Single replacements in a minibinder against UmuC

The target is DNA polymerase V subunit UmuC from Pseudomonadota, possibly one domain of the full protein.

Target sequence: MLALADVNSFYTSCEKVFRPDLRNKPVVVLSNNDGCVIARSPEAKRLGIKMGVPWFQLKSVKFPEPVIAFSSNYALYASMSNRVMVHLEALAPHVEQYSIDEMFLDVRGIDNCIDFEDFGRQLREHVRSGTGLTIGVGMGPTKTLAKSAQWPPKCGHNLAAYWR

Starting binder sequence: GEEDDNYFVYNFNPDEGNPEDRAKQAKLYVEYAMFSIKYFLKEGDIPQAETRLDMYLEFRRALEELGVPDELEEEAEEVIAEIKAAQ

Structure prediction before any mutation:
Amino acid sequence: MLALADVNSFYTSCEKVFRPDLRNKPVVVLSNNDGCVIARSPEAKRLGIKMGVPWFQLKSVKFPEPVIAFSSNYALYASMSNRVMVHLEALAPHVEQYSIDEMFLDVRGIDNCIDFEDFGRQLREHVRSGTGLTIGVGMGPTKTLAKSAQWPPKCGHNLAAYWR
Amino acid sequence: GEEDDNYFVYNFNPDEGNPEDRAKQAKLYVEYAMFSIKYFLKEGDIPQAETRLDMYLEFRRALEELGVPDELEEEAEEVIAEIKAAQ
Repeated sequence: MLALADVNSFYTSCEKVFRPDLRNKPVVVLSNNDGCVIARSPEAKRLGIKMGVPWFQLKSVKFPEPVIAFSSNYALYASMSNRVMVHLEALAPHVEQYSIDEMFLDVRGIDNCIDFEDFGRQLREHVRSGTGLTIGVGMGPTKTLAKSAQWPPKCGHNLAAYWR
Repeated sequence: GEEDDNYFVYNFNPDEGNPEDRAKQAKLYVEYAMFSIKYFLKEGDIPQAETRLDMYLEFRRALEELGVPDELEEEAEEVIAEIKAAQ
């Protein structure tokens, strides 16, 4: 049994960790090369902001609320990714980093001892407490199935579809 | 002209091989962490203030490893005391 943990809207969430005044605001992160959107918070997605849009096109658009754009801070994102890894490793014996914001956990041996929904909530709370970031958690017997079970992890209950 | 309706925030990007750039970045990170500690203390959210305090202390260690003084040490003592008093 494997779990997939992924950080919701990773780059924009990292920016919000140190800007809690923006926690409910639409935020985008821009590429440092060409100033184009490479990440969007959920609020920014709901405003219809598209990936790849250059900042010069957005800066004067009238949205229902102001949008805050950050230039990329890859050193911060790497640091926060490592912090997520540390907190996952505290609860699972084997964690494999798949990307900067996705980690697979080997949960063999606990599927007989703990409710998977409770474990997913425990992972989310532990990561949030240690990093200020929110993760989605999916579980499955393979990496592919754990990935699909993740939806919708923000609701915390996709495990039923996963277990059939 | 018209003022922008949306805001841009510049993040400093250090040159990987430049110790001065890494020191500047670490200084910014301790300032960002300190801002967030004070924000959550003002809201009364002690657990989130503690999370940011832990990050502040990690970034301070990065400054120490670079041989750069942390200019926020007095502020850190104040927020640590405030967090302890709230527990």

Nothing here is measured in a lab: the structures are predicted, and each effect is judged from a computed score for the interface.

Trial 1 changes R to N at position 52, in the binder's third helix, and predicted binding is reduced relative to the starting design. R52 lies against target V17 and hydrogen bonds to its backbone, whereas the shorter N52 only grazes target V17 and F18. Binder M55 also loses contact with target T131. Asparagine may be too short and polar for this greasy patch. The starting design remains the baseline.

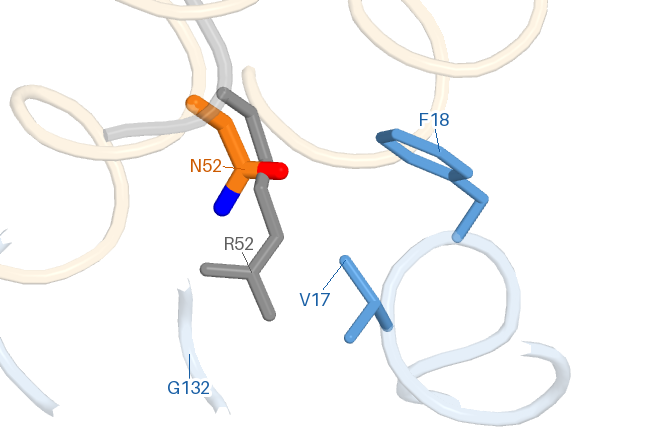
R to N at binder position 52, with the old side chain in gray, the new one in orange, and target V17, F18 and G132 in blue. Here and below, any dashes link polar atoms that lie close in one sampled model; the discussion ignores those that don't recur across predictions.

Trial 2 replaces S with L at position 36, in the second helix, and the predicted loss is large. The small S36 sits against target F18 and P20. With leucine, the binder cannot be placed reliably on the target, so there are no new contacts to interpret. A plausible inference is that the gap is too narrow for a bulky side chain. The replacement is dropped.

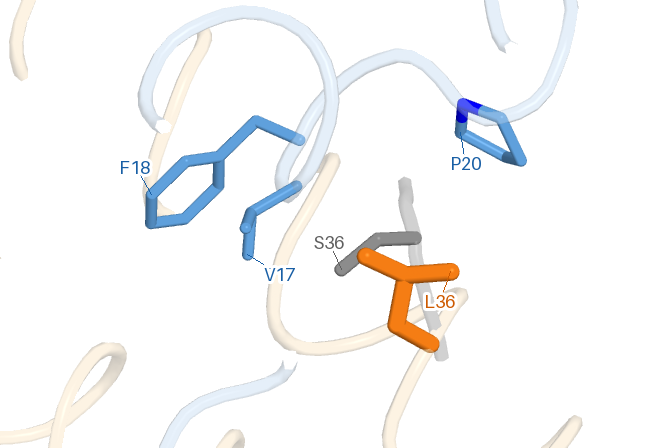
S to L at binder position 36, with target V17, F18 and P20.

In trial 3, Y to P at position 10 improves predicted binding. Y10, in the loop after the first helix, only brushes target S71, and P10 makes no lasting contact. Elsewhere, binder F8 gains target N33 and binder F35 gains target P20, while binder Y32 leaves target F18. Proline restricts the backbone and may steady the adjacent segment, where binder V9 pairs with the target strand at A69 and S71. The design with P10 becomes the baseline.

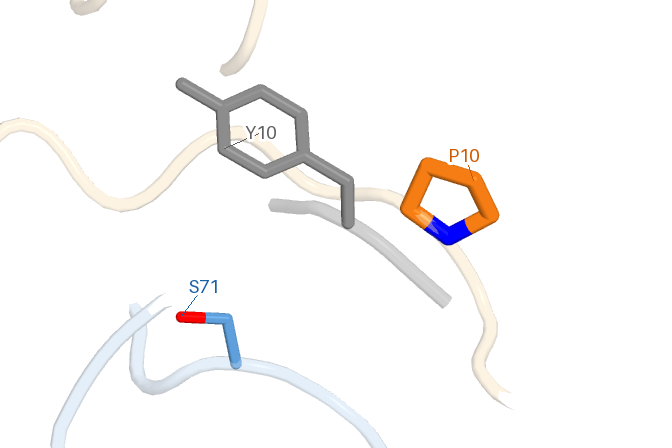
Y to P at binder position 10, with target S71.

Trial 4 tests N to L at position 6, in the first helix, and predicted binding is unchanged. N6 rests against target W55, K59, F63 and V67 and hydrogen bonds to the target backbone at L58, K59, V61 and V67. Leucine cannot form those side-chain bonds and touches only target W55, K59 and V67. The polar network looks extensive but appears dispensable. The baseline keeps N6.

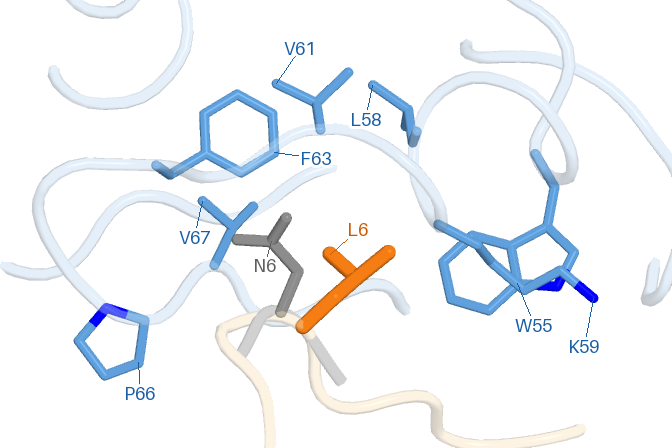
N to L at binder position 6, with target W55, L58, K59, V61, F63, P66 and V67.

Trial 5, M to F at position 55 in the third helix, is level with the baseline by the score. M55 fills a largely nonpolar site formed by target V17, F18, M80, R83 and T131. F55 keeps all of these but V17, and binder A33 loses its contact with target F18. The site seems to accept an aromatic ring without rewarding the extra bulk, and M55 stays.

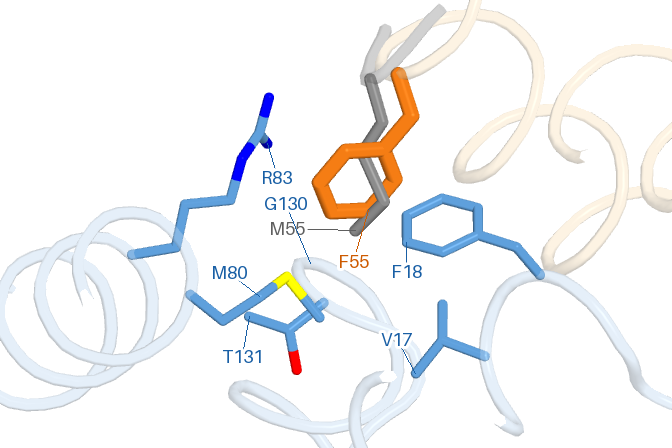
M to F at binder position 55, with target V17, F18, M80, R83, G130 and T131.

Trial 6 repeats R to N at position 52, now alongside P10, and the design is predicted to bind far more weakly. Asparagine again gives up the backbone hydrogen bond to target V17 and makes only glancing contact with target V17 and F18. Binder Y29 loses its hydrogen bond to target E15, binder A33 leaves target F18, and binder M55 leaves target T131. New bonds from binder N11 to target E15 and S71 evidently do not compensate. R52 is retained.

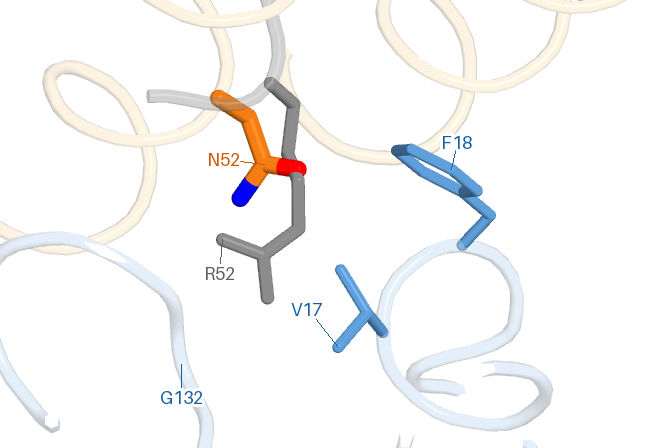
R to N at binder position 52 in the P10 design, with target V17, F18 and G132.

With M to Q at position 55, trial 7 shows neither a predicted gain nor a loss. Glutamine keeps target F18 and R83 but drops methionine's contacts with V17, M80 and T131. Some way off, binder residues 4 to 6 gain contacts with target K59, which might mask a local cost. A neutral polar side chain of similar length appears tolerable here. The baseline stands.

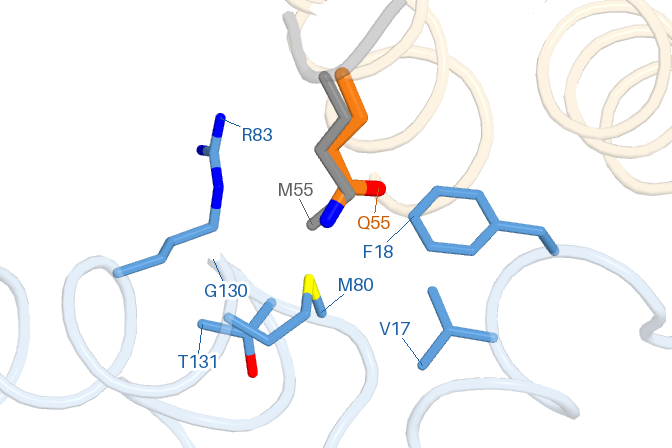
M to Q at binder position 55, with target V17, F18, M80, R83, G130 and T131.

Trial 8 changes N to K at position 6 and outperforms the baseline in silico. K6 has no persistent contact with the target, so asparagine's packing and hydrogen bonds around target W55 to V67 all disappear. Binder Y7 also loses its backbone bond to target V67. The contacts do not explain the gain, although they agree with trial 4 that the N6 network is not needed. The baseline now carries K6 and P10.

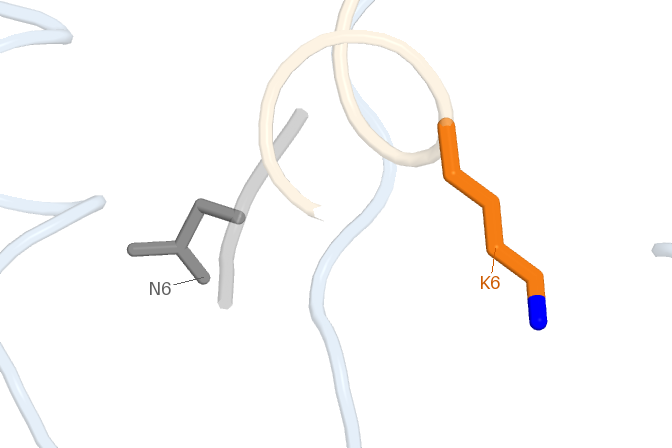
N to K at binder position 6, with the old binder laid onto the new pose and no target residue near enough to draw.

In trial 9, Q to S at position 48 leaves predicted binding unchanged. Q48, in the third helix, only skims target R128, S129 and G132, and the shorter serine has no regular partner. Binder Y39 gains some packing against target R23. Position 48 seems to lie on the rim, where shortening a polar side chain costs little. The replacement is not carried forward.

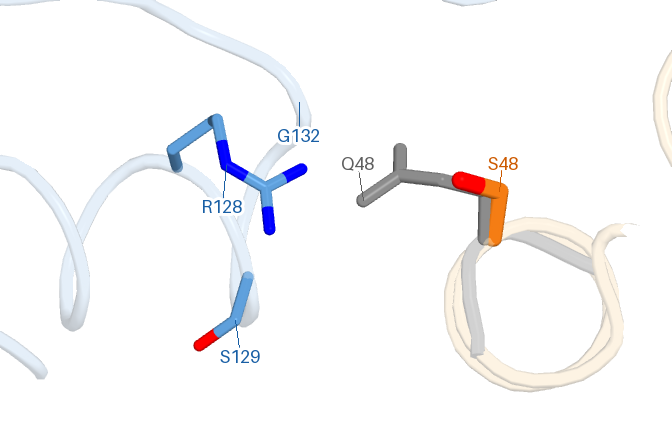
Q to S at binder position 48, with target R128, S129 and G132.

Trial 10 makes the replacement M to E at position 55, and the result is markedly inferior by the score. E55 touches target F18 and forms a salt bridge with target R83, but loses V17, M80 and T131. Binder Y29 also moves from target E15 to F18, and binder T51 leaves target G130. Glutamine gives up the same local packing without a penalty, so charge is the likelier cause. Burying a carboxylate in a nonpolar site, near the binder's acidic D54 and E58, may cost more than the salt bridge returns. M55 stays.

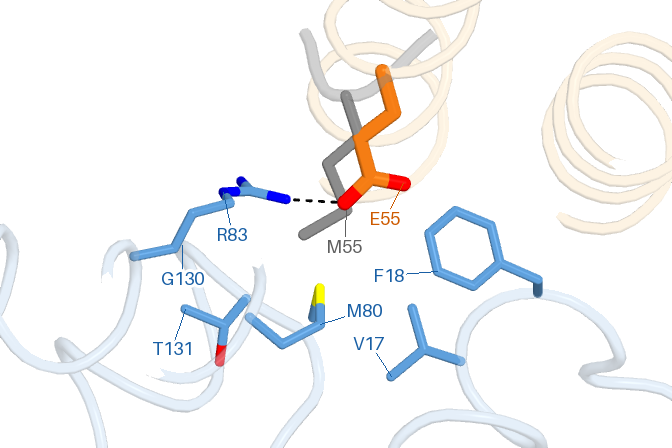
M to E at binder position 55, with target V17, F18, M80, R83, G130 and T131.

Trial 11, E to T at position 43 in the second helix, has no clear effect on predicted binding. E43 forms a salt bridge with target R23, while the short, neutral threonine makes no stable contact. Binder D4 picks up target K59 elsewhere. The bridge probably contributes little, as is common for charge pairs at an interface edge, where water competes for both partners. The baseline is kept.

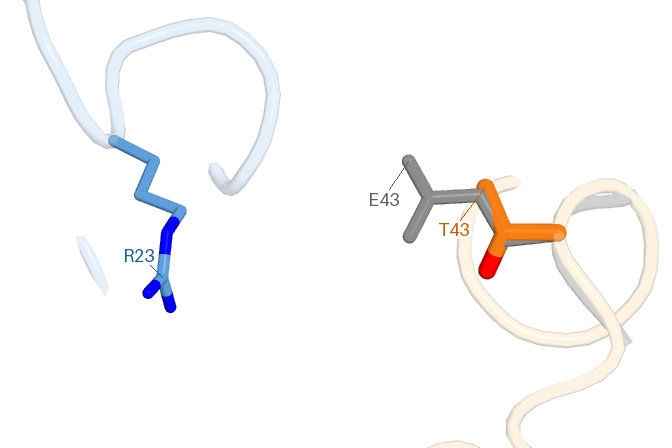
E to T at binder position 43, with target R23.

Trial 12 changes R to F at position 52, and predicted binding is sharply reduced. The ring lies against target V17 and F18 but cannot make arginine's backbone hydrogen bond. As in trial 6, binder Y29 loses its bond to target E15 and binder N11 bonds to target E15 and S71, here leaving N33 and S72. Nonpolar contact alone is not enough, and the broad, rigid ring may disturb the fit of the surrounding interface. The replacement is discarded.

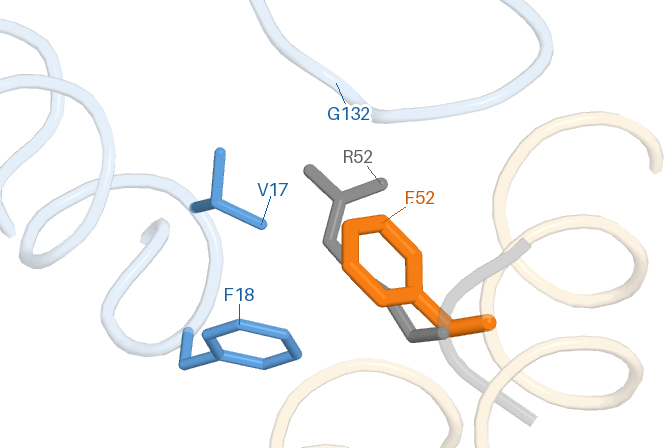
R to F at binder position 52, with target V17, F18 and G132.

In trial 13, R to L at position 52 performs on a par with the baseline in silico. Leucine trades both of arginine's interactions with target V17 for packing against target F18. Binder Y32 also gains target F18, and binder T51 loses target T131. Neither the positive charge nor the hydrogen bond is therefore essential in the predictions. Arginine and leucine share an aliphatic stretch that asparagine and phenylalanine lack, which may be what this site accommodates. The baseline keeps R52.

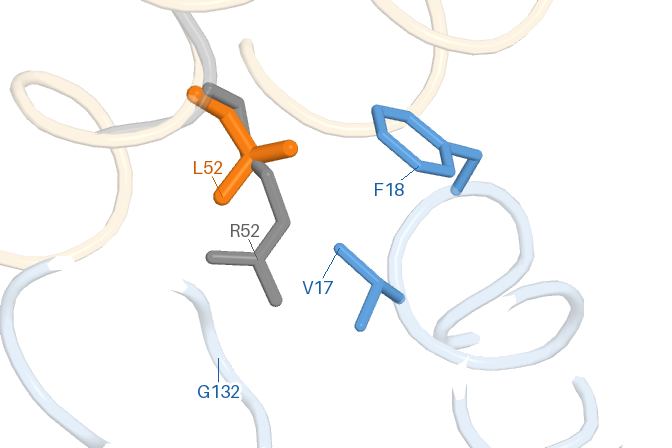
R to L at binder position 52, with target V17, F18 and G132.

Trial 14 tries Y to W at position 39, in the second helix, and predicted binding holds steady. Y39 covers target P20 and D21 and hydrogen bonds to target R23. Tryptophan keeps the packing and loses the bond. The larger ring finds no additional partner on this target loop, so there seems to be room for it but little to gain. Y39 remains.

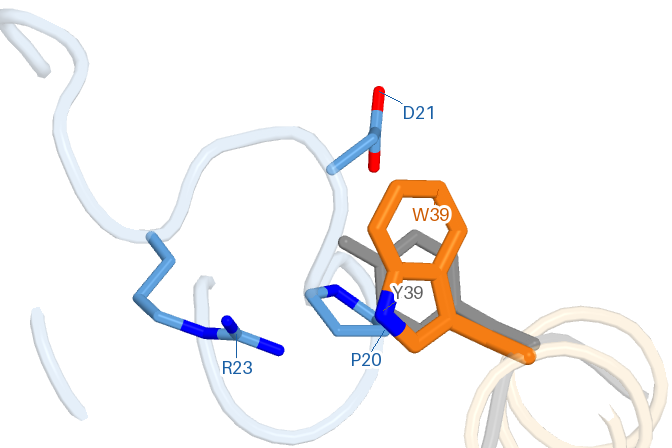
Y to W at binder position 39, with target P20, D21 and R23.

Trial 15, Y to F at position 39, ties with the baseline by the score. Removing the hydroxyl eliminates the hydrogen bond to target R23, but the ring rests against that residue as well as target P20 and D21. This close comparison suggests that the hydroxyl adds little. The baseline does not change.

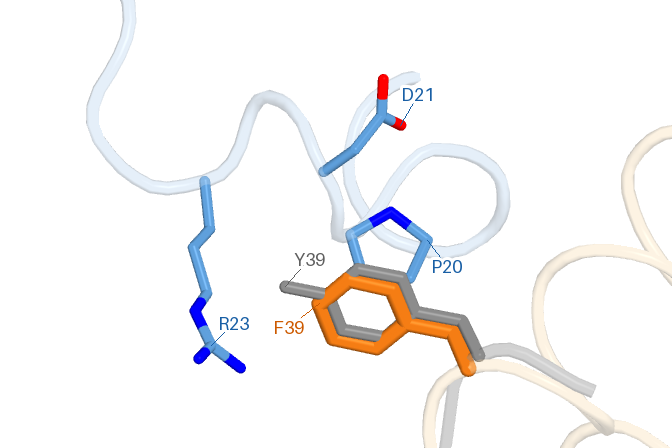
Y to F at binder position 39, with target P20, D21 and R23.

For trial 16, the replacement is E to N at position 43, and predicted binding is unaffected. Like threonine, asparagine gives up the salt bridge with target R23 and finds no steady partner. No other contacts change this time, which strengthens the inference that the bridge is optional. E43 is retained.

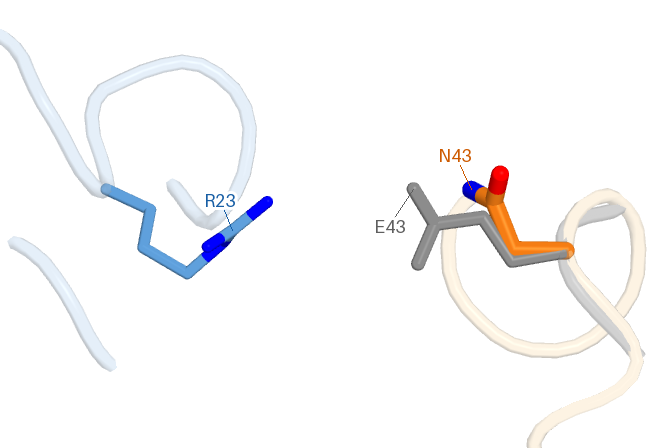
E to N at binder position 43, with target R23.

Trial 17 replaces F with W at position 40, in the second helix, and the design is predicted to bind about as tightly as before. Both rings sit against target P20, and neighboring binder Y39 gains packing on target R23. Aromatic faces generally pair well with proline, and phenylalanine presumably already covers the available surface. F40 stays.

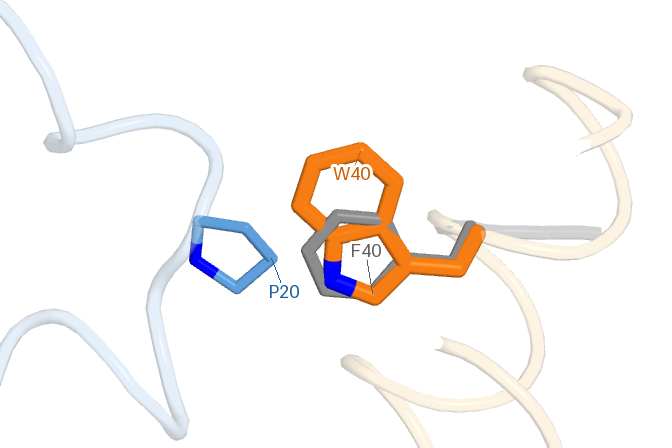
F to W at binder position 40, with target P20.

Trial 18 changes Y to Q at position 39, and predicted binding is essentially unchanged. Glutamine still touches target P20 but loses the packing on D21 and the hydrogen bond to R23. Even the aromatic ring appears optional here, perhaps because binder F35, S36 and F40 also cover this target loop in the baseline. The replacement is not adopted.

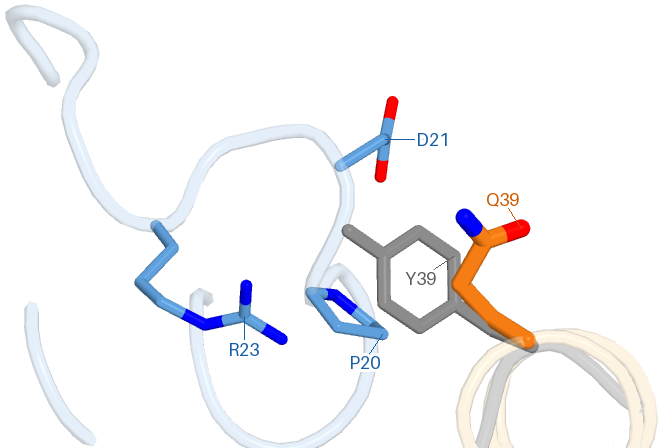
Y to Q at binder position 39, with target P20, D21 and R23.

The best design is the baseline set in trial 8, which combines N to K at position 6 with Y to P at position 10. It is predicted to bind more tightly than the starting design, and its interface is modelled with confidence.

Final binder sequence: GEEDDKYFVPNFNPDEGNPEDRAKQAKLYVEYAMFSIKYFLKEGDIPQAETRLDMYLEFRRALEELGVPDELEEEAEEVIAEIKAAQ

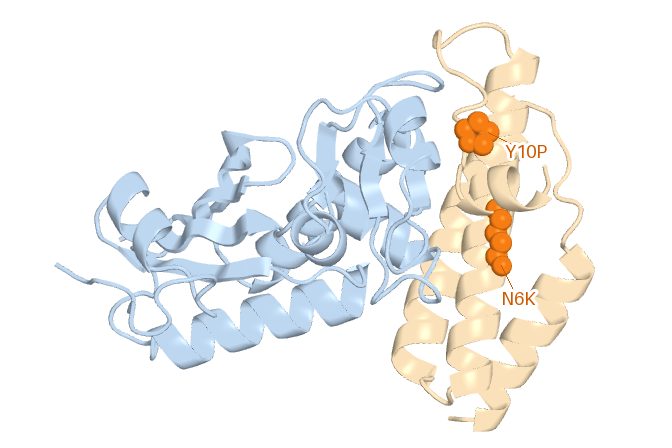
The whole final complex, with the target in pale blue, the binder in pale orange, and the side chains that differ from the start as orange spheres.

The predictions favor a binder that covers two parts of this target. One is the strand around target A69 to S71, which pairs with the backbone of binder Y7 and V9, while binder F8 lies against target L30 and W55. Those binder residues are untested, but on either side the predictions prefer K at position 6 and P at position 10. Neither makes a steady contact, so their benefit is presumably indirect.

The other is the patch around target V17, F18 and P20, extending to M80, R83 and T131, where the predictions are most sensitive. They favor keeping the small S at binder position 36, R or L at position 52, and an uncharged side chain such as M, F or Q at position 55. Binder Y29, A33, F35, T51, D54, E58 and F59 complete this surface in the model, though their individual worth is untested. Binder positions 39, 40, 43 and 48 accept every replacement tried, and the polar bonds to target R23 appear optional. The choices to avoid, by these predictions, are bulky L at position 36, N or F at position 52, and a negative charge at position 55, even when it forms a salt bridge.